# Reading a nanobody interface with a Pseudomonas tail fiber assembly protein

The target, a tail fiber assembly protein from Pseudomonas: MPYYIADIRGFDHSETPPAGSVFVSDEDFQALFREVASRPGASIVPNRQGYPVLRDAPEPTTEELATAARVRRDDLLAKAALRIAPLQDAVDIDLASETEVQALKAWKTYRIDLNRIELQGGFPASIEWPQPPAVIET

The starting binder, a nanobody (VHH): QVQLQESGGGLVQAGGSLRLSCVASGRTISTDTMVWFRQAPGKERKFVAAIDRGGTYYAESVKGRFTISRDNAKNTVHLQMNSLKPEDTAVYYCHSLENGLGKQYWGKGTQVTVSS

Predicted starting complex, target first:
């Protein structure tokens, strides 16, 4: 079921409502993305009720860009923590394969790079986002 | 400087399959809502499929035949199109909805033609 999360200005098709989300019916989701297709210059932003609407917004301020970047970073950090935990457990009890040791190092490096995005010269206007280690989803 | 580039279109017989790819540059798309749209000649651009944080969503006309997926390591989104019909003939567009700012990014499209 589609949910919209105003704090990240993004959608989440999950079975349970994410924290801070509003429900968007399938009909309203389809109508919104039909309008998106006709207005490629507009942004999807929350209204006062946290519901997604299209708006021809001015360019975001540096503060708004920084806030959005920190929200995205924290979401990526949370996902990385889920990948690291079982790898770390395997290392801690001497059951890790060489592949698992390499994956752990890659995920930890990714997490370190995420924490350092504010040190980039282009932050917040132009960020080189670290890529997560390879995970193929189908 | 953000660019979405579609590939994998072409000519295929009805009942066949194609796999579209959309590679992003200038930003990481791993947390974005990614959408495929299509536009048949003389028609408006229509929603096909989306992938977001929690899952996927499909237009009724493609459900069970098309699969959207994401390869974060390659900064790429795919659309696997099976059991293609002549009605699927269109230019297919990749679309990114940026988490955080809500800005839209669009690719230039790739032509898919399904012959009977």
């Amino acid at each position: 079921m589609p949910y919209y999360i105003a704090d990240i200005r993004g959608f989440d098709h999950s079975e349970t409502p994410p924290a801070g989300s509003v429900f968007v019916s399938d009909e309203d989701f389809q109508a919104l993305f039909r309008e998106v297709a006709s207005r490629p210059g507009a942004s999807i932003v929350p209204n006062r009720q946290g519901y997604p609407v299209l708006r021809d917004a001015p360019e975001p301020t540096t503060e708004e860009l920084a806030t959005a970047a920190r929200v995205r970073r924290d979401d990526l950090l949370a996902k990385a923590a889920l990948r690291i935990a079982p790898l770390q457990d395997a290392v801690d009890i001497d059951l890790a394969s060489e592949t698992e040791v390499q994956a752990l190092k890659a995920w930890k490096t990714y997490r370190i790079d995420l924490n350092r995005i504010e040190l980039q010269g282009g932050f917040p206007a132009s960020i080189e986002w670290p890529q997560p280690p390879a995970v193929i989803e189908t | 400087q953000v660019q979405l580039q579609e590939s994998g279109g072409g000519l295929v017989q009805a009942g066949g399959s194609l796999r579209l790819s959309c590679v992003a540059s200038g930003r990481t798309i791993s947390t974005d809502t990614m959408v495929w749209f299509r536009q048949a000649p003389g028609k408006e651009r229509k929603f096909v499929a989306a992938i977001d944080r929690g899952g996927t969503y499909y237009a009724e006309s493609v459900k069970g035949r098309f699969t959207i997926s994401r390869d974060n390591a390659k900064n790429t989104v795919h659309l696997q199109m099976n059991s293609l019909k002549p009605e699927d003939t269109a230019v297919y567009y990749c679309h990114s909805l940026e988490n955080g700012l809500g800005k839209q990014y669009w690719g230039k499209g790739t032509q898919v033609t399904v012959s009977s």

Residues are numbered sequentially along each chain, without an antibody numbering scheme. Every structure and effect described here is computed, not measured.

The site lies mainly in the target's N-terminal region. A helix presents Phe29, Phe33, Val36 and Ala37, flanked by the more polar Asp26 and Gln30. Nearby are Phe11, Asp12, His13 and a strand carrying Ile44. In the starting model, the binder's framework residues Phe37, Phe47 and Trp106 cover the helix, CDR2 lies along target residues 11 to 13, and CDR3 reaches Ile8 and Ile44. CDR1 extends toward the target's Arg72 and Trp129.

Each candidate is made from the template, meaning the best design so far, and is compared with it.

## The three CDR loops and their footholds

Candidate 1 combines G54E, Y57H and G100L. With these mutations, the template is predicted to remain much the better binder. In the template, binder Gly54 and Gly100 hydrogen-bond through their backbones to the target's Asp12 and Ile8, while Tyr57 rests against the helix. Side chains on the glycines could crowd these close approaches, but the candidate's placement is too uncertain to show a cause.

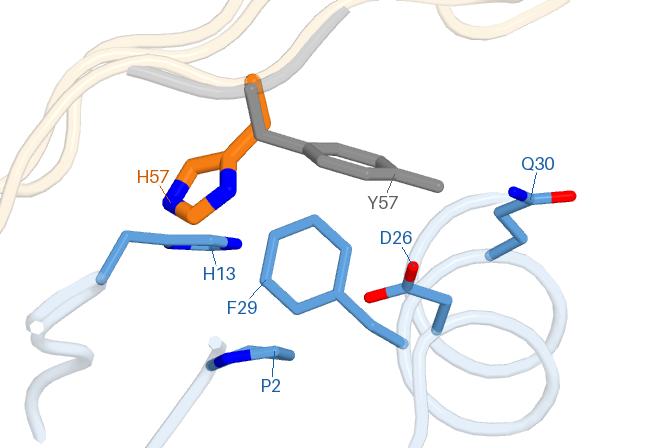
Y57H laid onto the template's pose near target His13, Asp26, Phe29 and Gln30, with the old side chain gray, the new one orange and target residues blue. Throughout, dashed lines are the polar contacts of just the one model drawn; the discussion ignores those that don't recur across predictions.

Candidate 2 is G102T, and its predicted affinity declines. Gly102 in CDR3 shares a backbone hydrogen bond with the target's Ile44. No reliable pose emerges for the variant, but a branched threonine plausibly hinders the loop from lying so close to that strand.

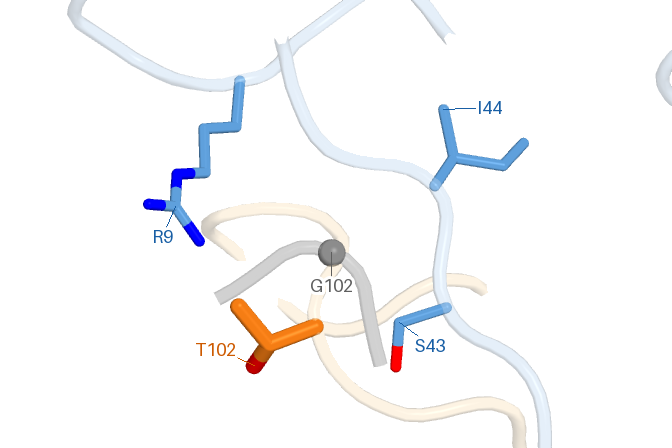
G102T near target Arg9, Ser43 and Ile44.

Adding T28E, in candidate 3, should make binding about the same. Thr28 in CDR1 hydrogen-bonds with the target's Arg72 and Trp129, whereas glutamate keeps no consistent contact, despite the nearby positive charge. This edge of the interface appears to contribute little.

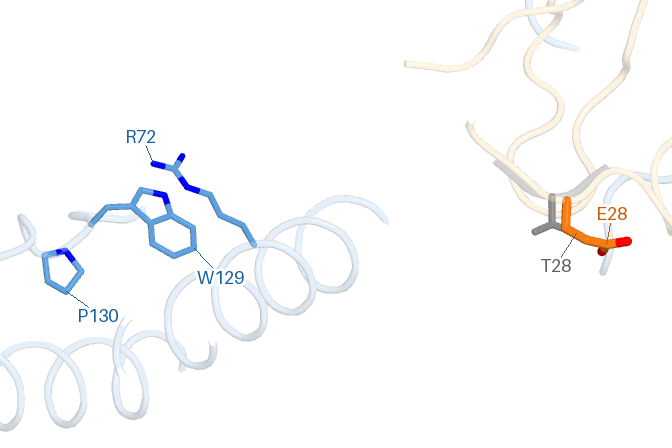
T28E near target Arg72, Trp129 and Pro130.

If candidate 4 goes ahead with G54L, Y57K and Q104E, the template is expected to outperform it by a wide margin. Besides changing CDR2, it alters binder Gln104, which hydrogen-bonds to the backbone of target Arg39 and Ala42. Glutamate lacks glutamine's amide donor and may suit that spot poorly. Without a dependable pose, the mutations cannot be judged separately.

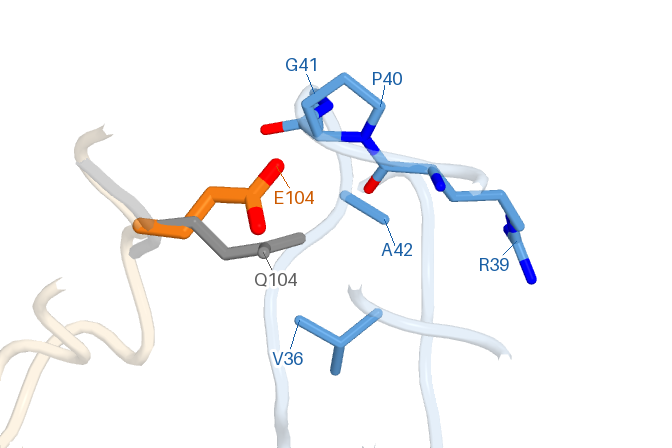
Q104E laid onto the template's pose near target Val36, Arg39, Pro40 and Ala42.

For candidate 5, with D32K, G54S and N99R, computed affinity falls sharply. Binder Asp32 has no regular partner, and Asn99 only grazes target residues 8 to 10. The variant cannot be placed reliably. Losing Gly54 is one possible cause, and bringing an arginine near the target's Arg9 is another.

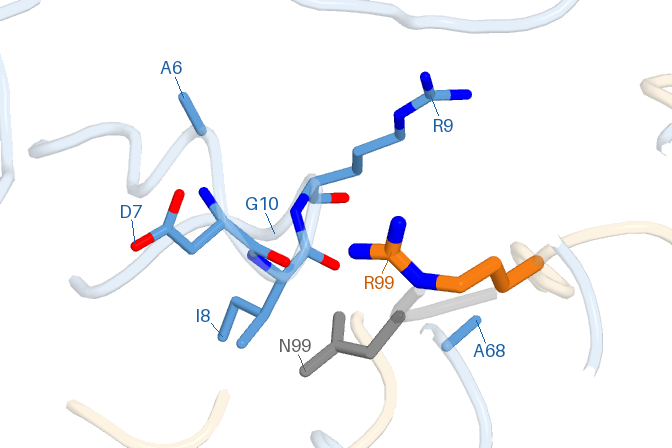
N99R laid onto the template's pose near target Asp7, Ile8, Arg9 and Gly10.

Candidate 6 adds T31N, which should leave binding essentially unchanged. Thr31 in CDR1 just brushes the target's Arg72, and asparagine finds no lasting partner. There is little here for a small polar swap to disturb.

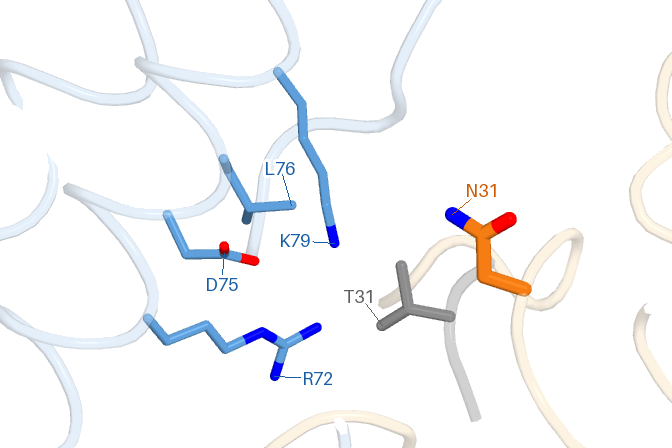
T31N near target Arg72, Asp75, Leu76 and Lys79.

With D52F, R53N and L101I in candidate 7, the template is predicted to stay the better binder. Binder Asp52 nestles against target residues 11 to 13, Arg53 forms a salt bridge with Asp12, and Leu101 reaches Pro60, Leu65 and Ala68. Phenylalanine may be too bulky at 52, and neutral asparagine cannot keep the salt bridge. The pose is unresolved, so both explanations are inferences.

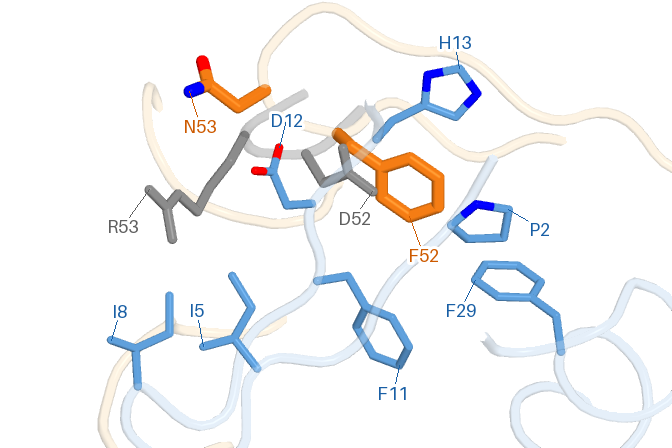
D52F and R53N near target Ile8, Phe11, Asp12 and His13.

For candidate 8, carrying T28M, S30T and G102D, modelled affinity declines, and no trustworthy pose is found. Binder Thr28 has already tolerated one replacement, and Ser30 only skims the target's Arg72. Suspicion therefore falls on disturbing Gly102 beside target Ile44, although this combination does not isolate it.

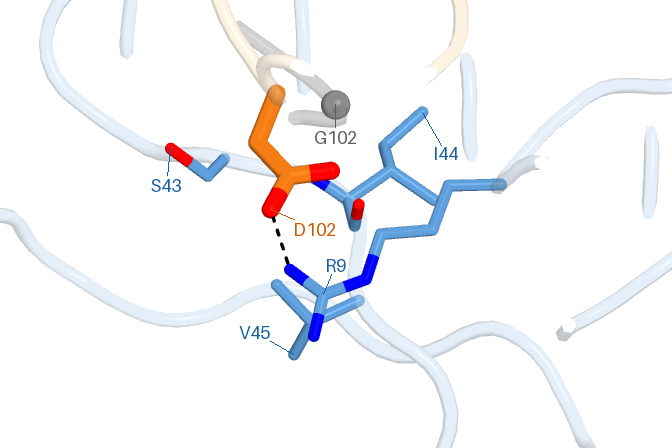
G102D near target Arg9, Ser43, Ile44 and Val45.

## Binder position 57 and the helix flank

Adding Y57E, in candidate 9, should make binding tighter. Like the tyrosine, glutamate lies against target His13, Asp26, Phe29 and Gln30 and hydrogen-bonds to Gln30, but it also hydrogen-bonds to His13. Elsewhere, binder Thr33 meets target Phe33, Phe47 meets Gln30, and Asp52 gains a bond to the backbone of Asp12. A slimmer polar side chain may let the surfaces settle together, outweighing the like charge of Asp26. This candidate becomes the template.

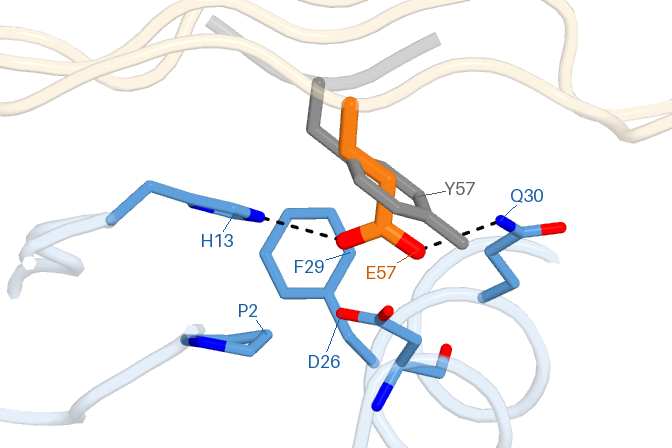
Y57E near target His13, Asp26, Phe29 and Gln30.

If candidate 10 goes ahead with G54Y, E57W and Q104Y, the new template is expected to be far the better binder. Large rings replace a glycine and the polar side chains that bond to target His13 and Gln30 and to the backbone at Arg39 and Ala42. Crowding and lost hydrogen bonds are both plausible, but the pose is too doubtful to distinguish them.

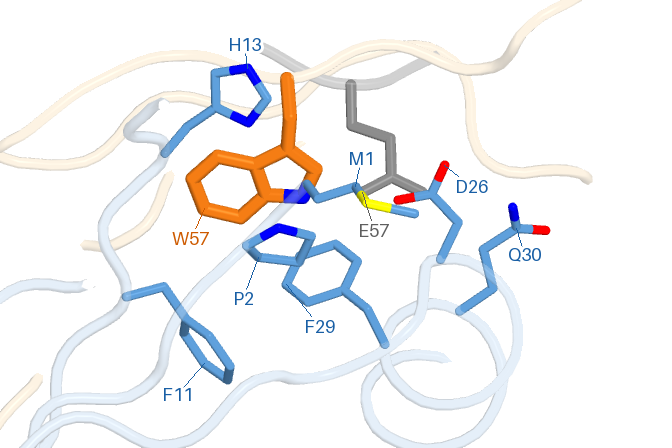
E57W near target Pro2, His13, Asp26, Phe29 and Gln30.

## The hydrophobic face and its surrounding loops

For candidate 11, with D52V, L97Y and N99Q, predicted affinity improves. Binder Val52 gives up aspartate's hydrogen bonds but stays against target residues 11 to 13, reaches Phe29, and removes a negative charge beside Asp12. Leu97 touched target Phe11 and Ile44, whereas Tyr97 lies against Phe33, Val36 and Ile44 and hydrogen-bonds to the Ile44 backbone. Gln99 settles against Ile8.

The loops also adjust. Binder Arg53 and Gly100 gain backbone bonds to target His13 and Arg9, while Gly54 and Gly55 lose theirs and Glu57 moves off His13. Better hydrophobic coverage and less repulsion could explain the gain, though no single mutation can claim it. All three are carried into the template.

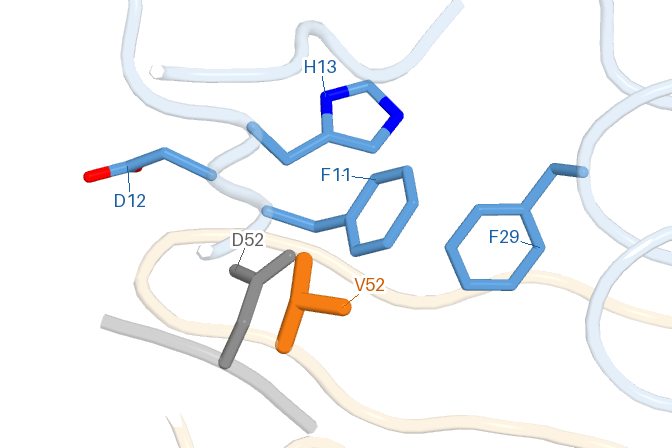
D52V near target Phe11, Asp12, His13 and Phe29.

Adding T33L, in candidate 12, should make binding much weaker. Binder Thr33 touches the target's Phe33, and leucine extends to Phe11 and Phe29 as well. However, binder Val52 loses contact with Asp12 and Phe29, and Phe37 with Arg34. The larger side chain seems to displace its neighbors, a reminder that more contact at one position can mean a poorer overall fit.

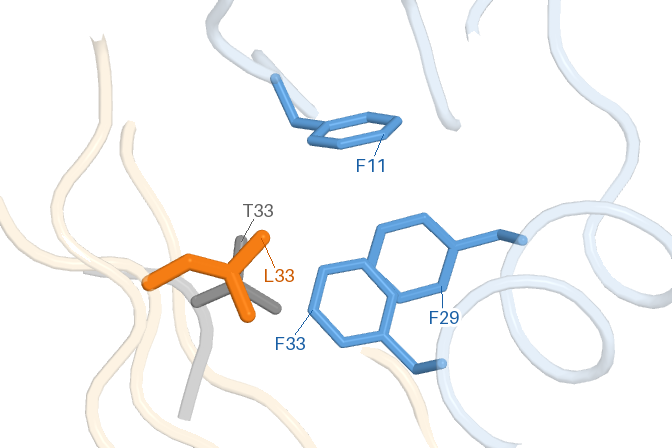
T33L near target Phe11, Phe29 and Phe33.

With G55N, T56W and Y97E in candidate 13, the template is predicted to stay far ahead. Binder Gly55 and Thr56 have only glancing contact with target His13, but Tyr97 covers Phe33, Val36 and Ile44. A carboxylate would suit that nonpolar patch badly, although the unsettled pose and accompanying mutations leave the cause open.

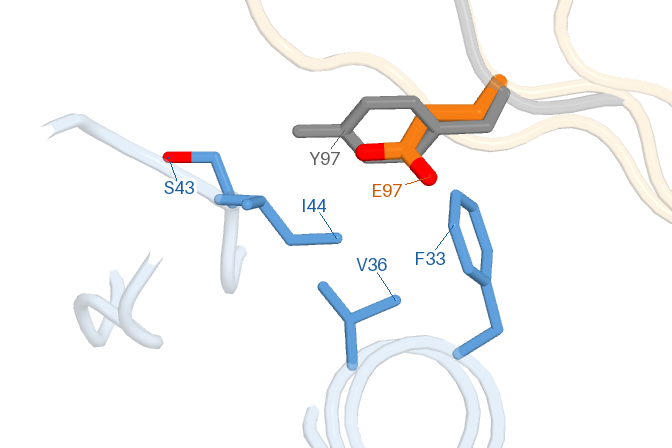
Y97E laid onto the template's pose near target Phe33, Val36, Ser43 and Ile44.

For candidate 14, with A50I, G54I and G102A, computed affinity drops steeply. Binder Ile50 adds target Phe33 to alanine's contact with Phe29. Ile54 and Ala102 engage Asp12 and Ser43, which the glycines hardly reached. Yet binder Val35 and Phe37 lose target Phe33, and Phe47 loses Phe29. The added bulk may pry the framework away from the helix.

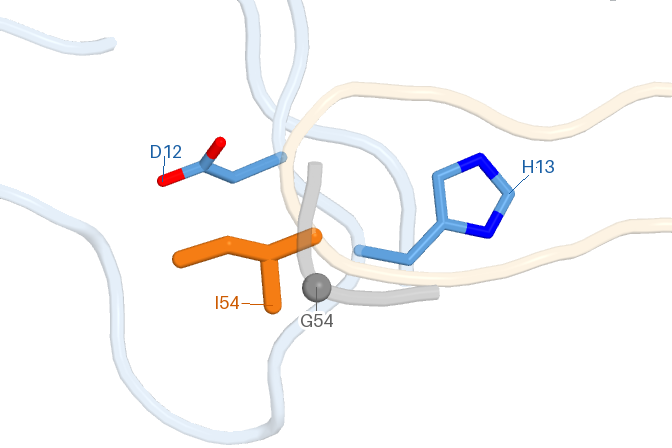
G54I near target Asp12 and His13, with the old binder laid onto the new pose.

Adding T33F, A59Q and Q99S, in candidate 15, should weaken binding greatly. The binder's new Phe33 spreads onto target Gly10 and Phe11, while Val52 loses Phe11 and Asp12, echoing T33L. The shorter Ser99 scarcely reaches target Ile8, and Gly100 loses its backbone bond there. Position 59 stays marginal beside Gln30. Crowding at 33 and a looser CDR3 may both contribute.

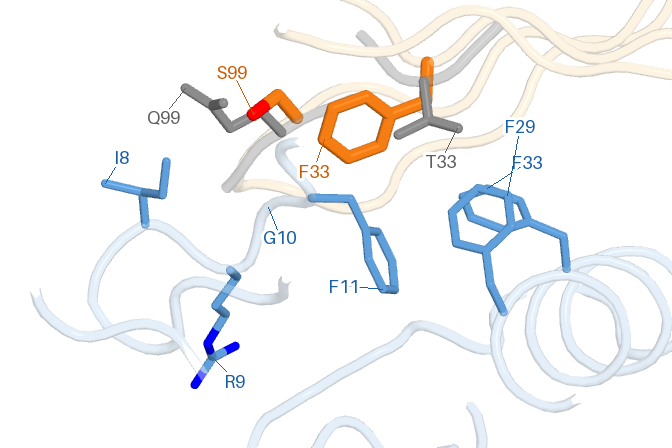
T33F and Q99S near target Ile8, Gly10, Phe11 and Phe33.

## The CDR2 rim and the CDR3 contacts

If candidate 16 goes ahead with T56Q, it is expected to roughly match the template. Binder Thr56 lightly touches target His13, and Gln56 hydrogen-bonds to it through the main chain. The new side chain itself appears to add little, and the template is retained.

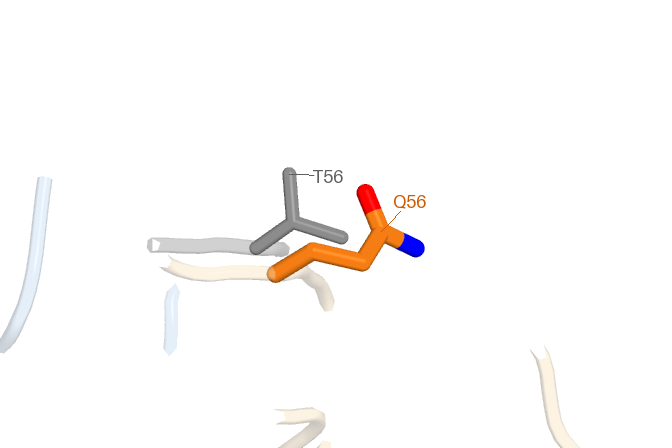
T56Q, with no target residue close enough to be drawn.

For candidate 17, with E57F, Q99N and L101T, predicted affinity declines markedly. Binder Phe57 keeps target Pro2 and Phe29, trading Asp26 for His13. Asn99 shifts from Ile8 to Gly10, and position 101 has no stable partner in either design. A ring at 57 or a shorter reach at 99 may be responsible, but these modest contact changes do not explain so large a loss.

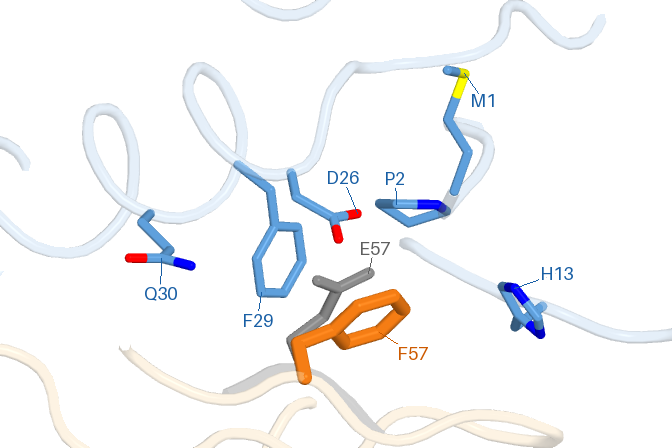
E57F near target Pro2, His13, Asp26 and Phe29.

Adding Y97F, in candidate 18, should make binding far weaker, although only a hydroxyl is removed. Phenylalanine still touches target Phe33 and Ile44, but it loses the hydrogen bond to the Ile44 backbone and exchanges Val36 for Phe11. Binder Gln104 also shifts, and Phe37 loses target Arg34. The hydroxyl probably holds the ring, and with it CDR3, in position.

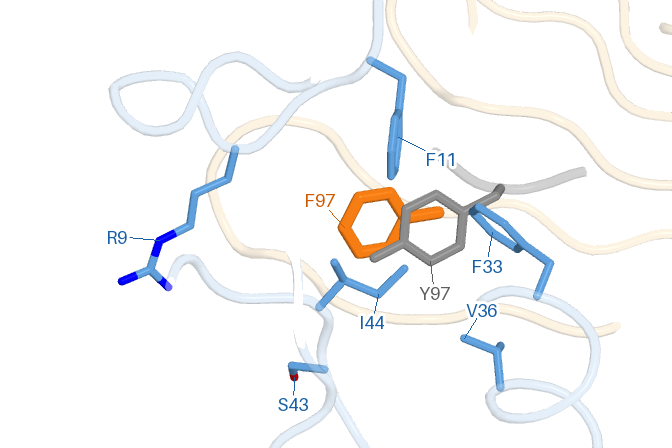
Y97F near target Phe11, Phe33, Val36 and Ile44.

## The whole interface

The best design is candidate 11, which carries D52V, Y57E, L97Y and N99Q. It is predicted to bind far better than the starting nanobody, with moderate confidence in the modelled interface.

Its sequence: QVQLQESGGGLVQAGGSLRLSCVASGRTISTDTMVWFRQAPGKERKFVAAIVRGGTEYAESVKGRFTISRDNAKNTVHLQMNSLKPEDTAVYYCHSYEQGLGKQYWGKGTQVTVSS

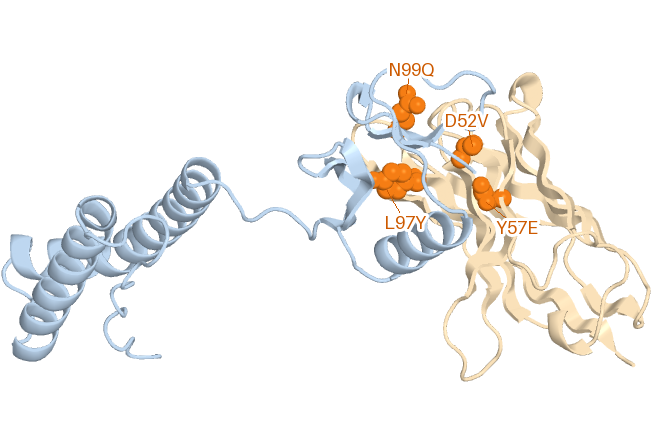
The final complex, with the target pale blue, the binder pale orange and the side chains that differ from the start as orange spheres.

The predictions favor a closely fitted hydrophobic cover for the target's helix. Binder Val35, Phe37, Phe47 and Trp106 supply it across target Phe29, Phe33 and Ala37, with small residues at binder positions 33 and 50. Position 97 favors tyrosine, whose ring covers nonpolar side chains while its hydroxyl bonds to the target's Ile44 backbone.

In CDR2, the favored arrangement has a compact nonpolar residue at 52, arginine at 53 to pair with target Asp12, and glutamate at 57. In CDR3, Gln99 reaches target Ile8, Gly100 bonds to the backbone of Ile8 and Arg9, and Gln104 bonds to that of Val36 and Ala42. Support for valine at 52 and glutamine at 99 comes only from combined mutations.

The predictions argue against enlarging binder position 33, removing the Tyr97 hydroxyl or replacing Gly102. Gly54 also seems best kept, since every candidate that changes it fares much worse, though always alongside other mutations. Binder positions 28, 31 and 56 tolerate the polar swaps tried alone there, but offer no predicted gain.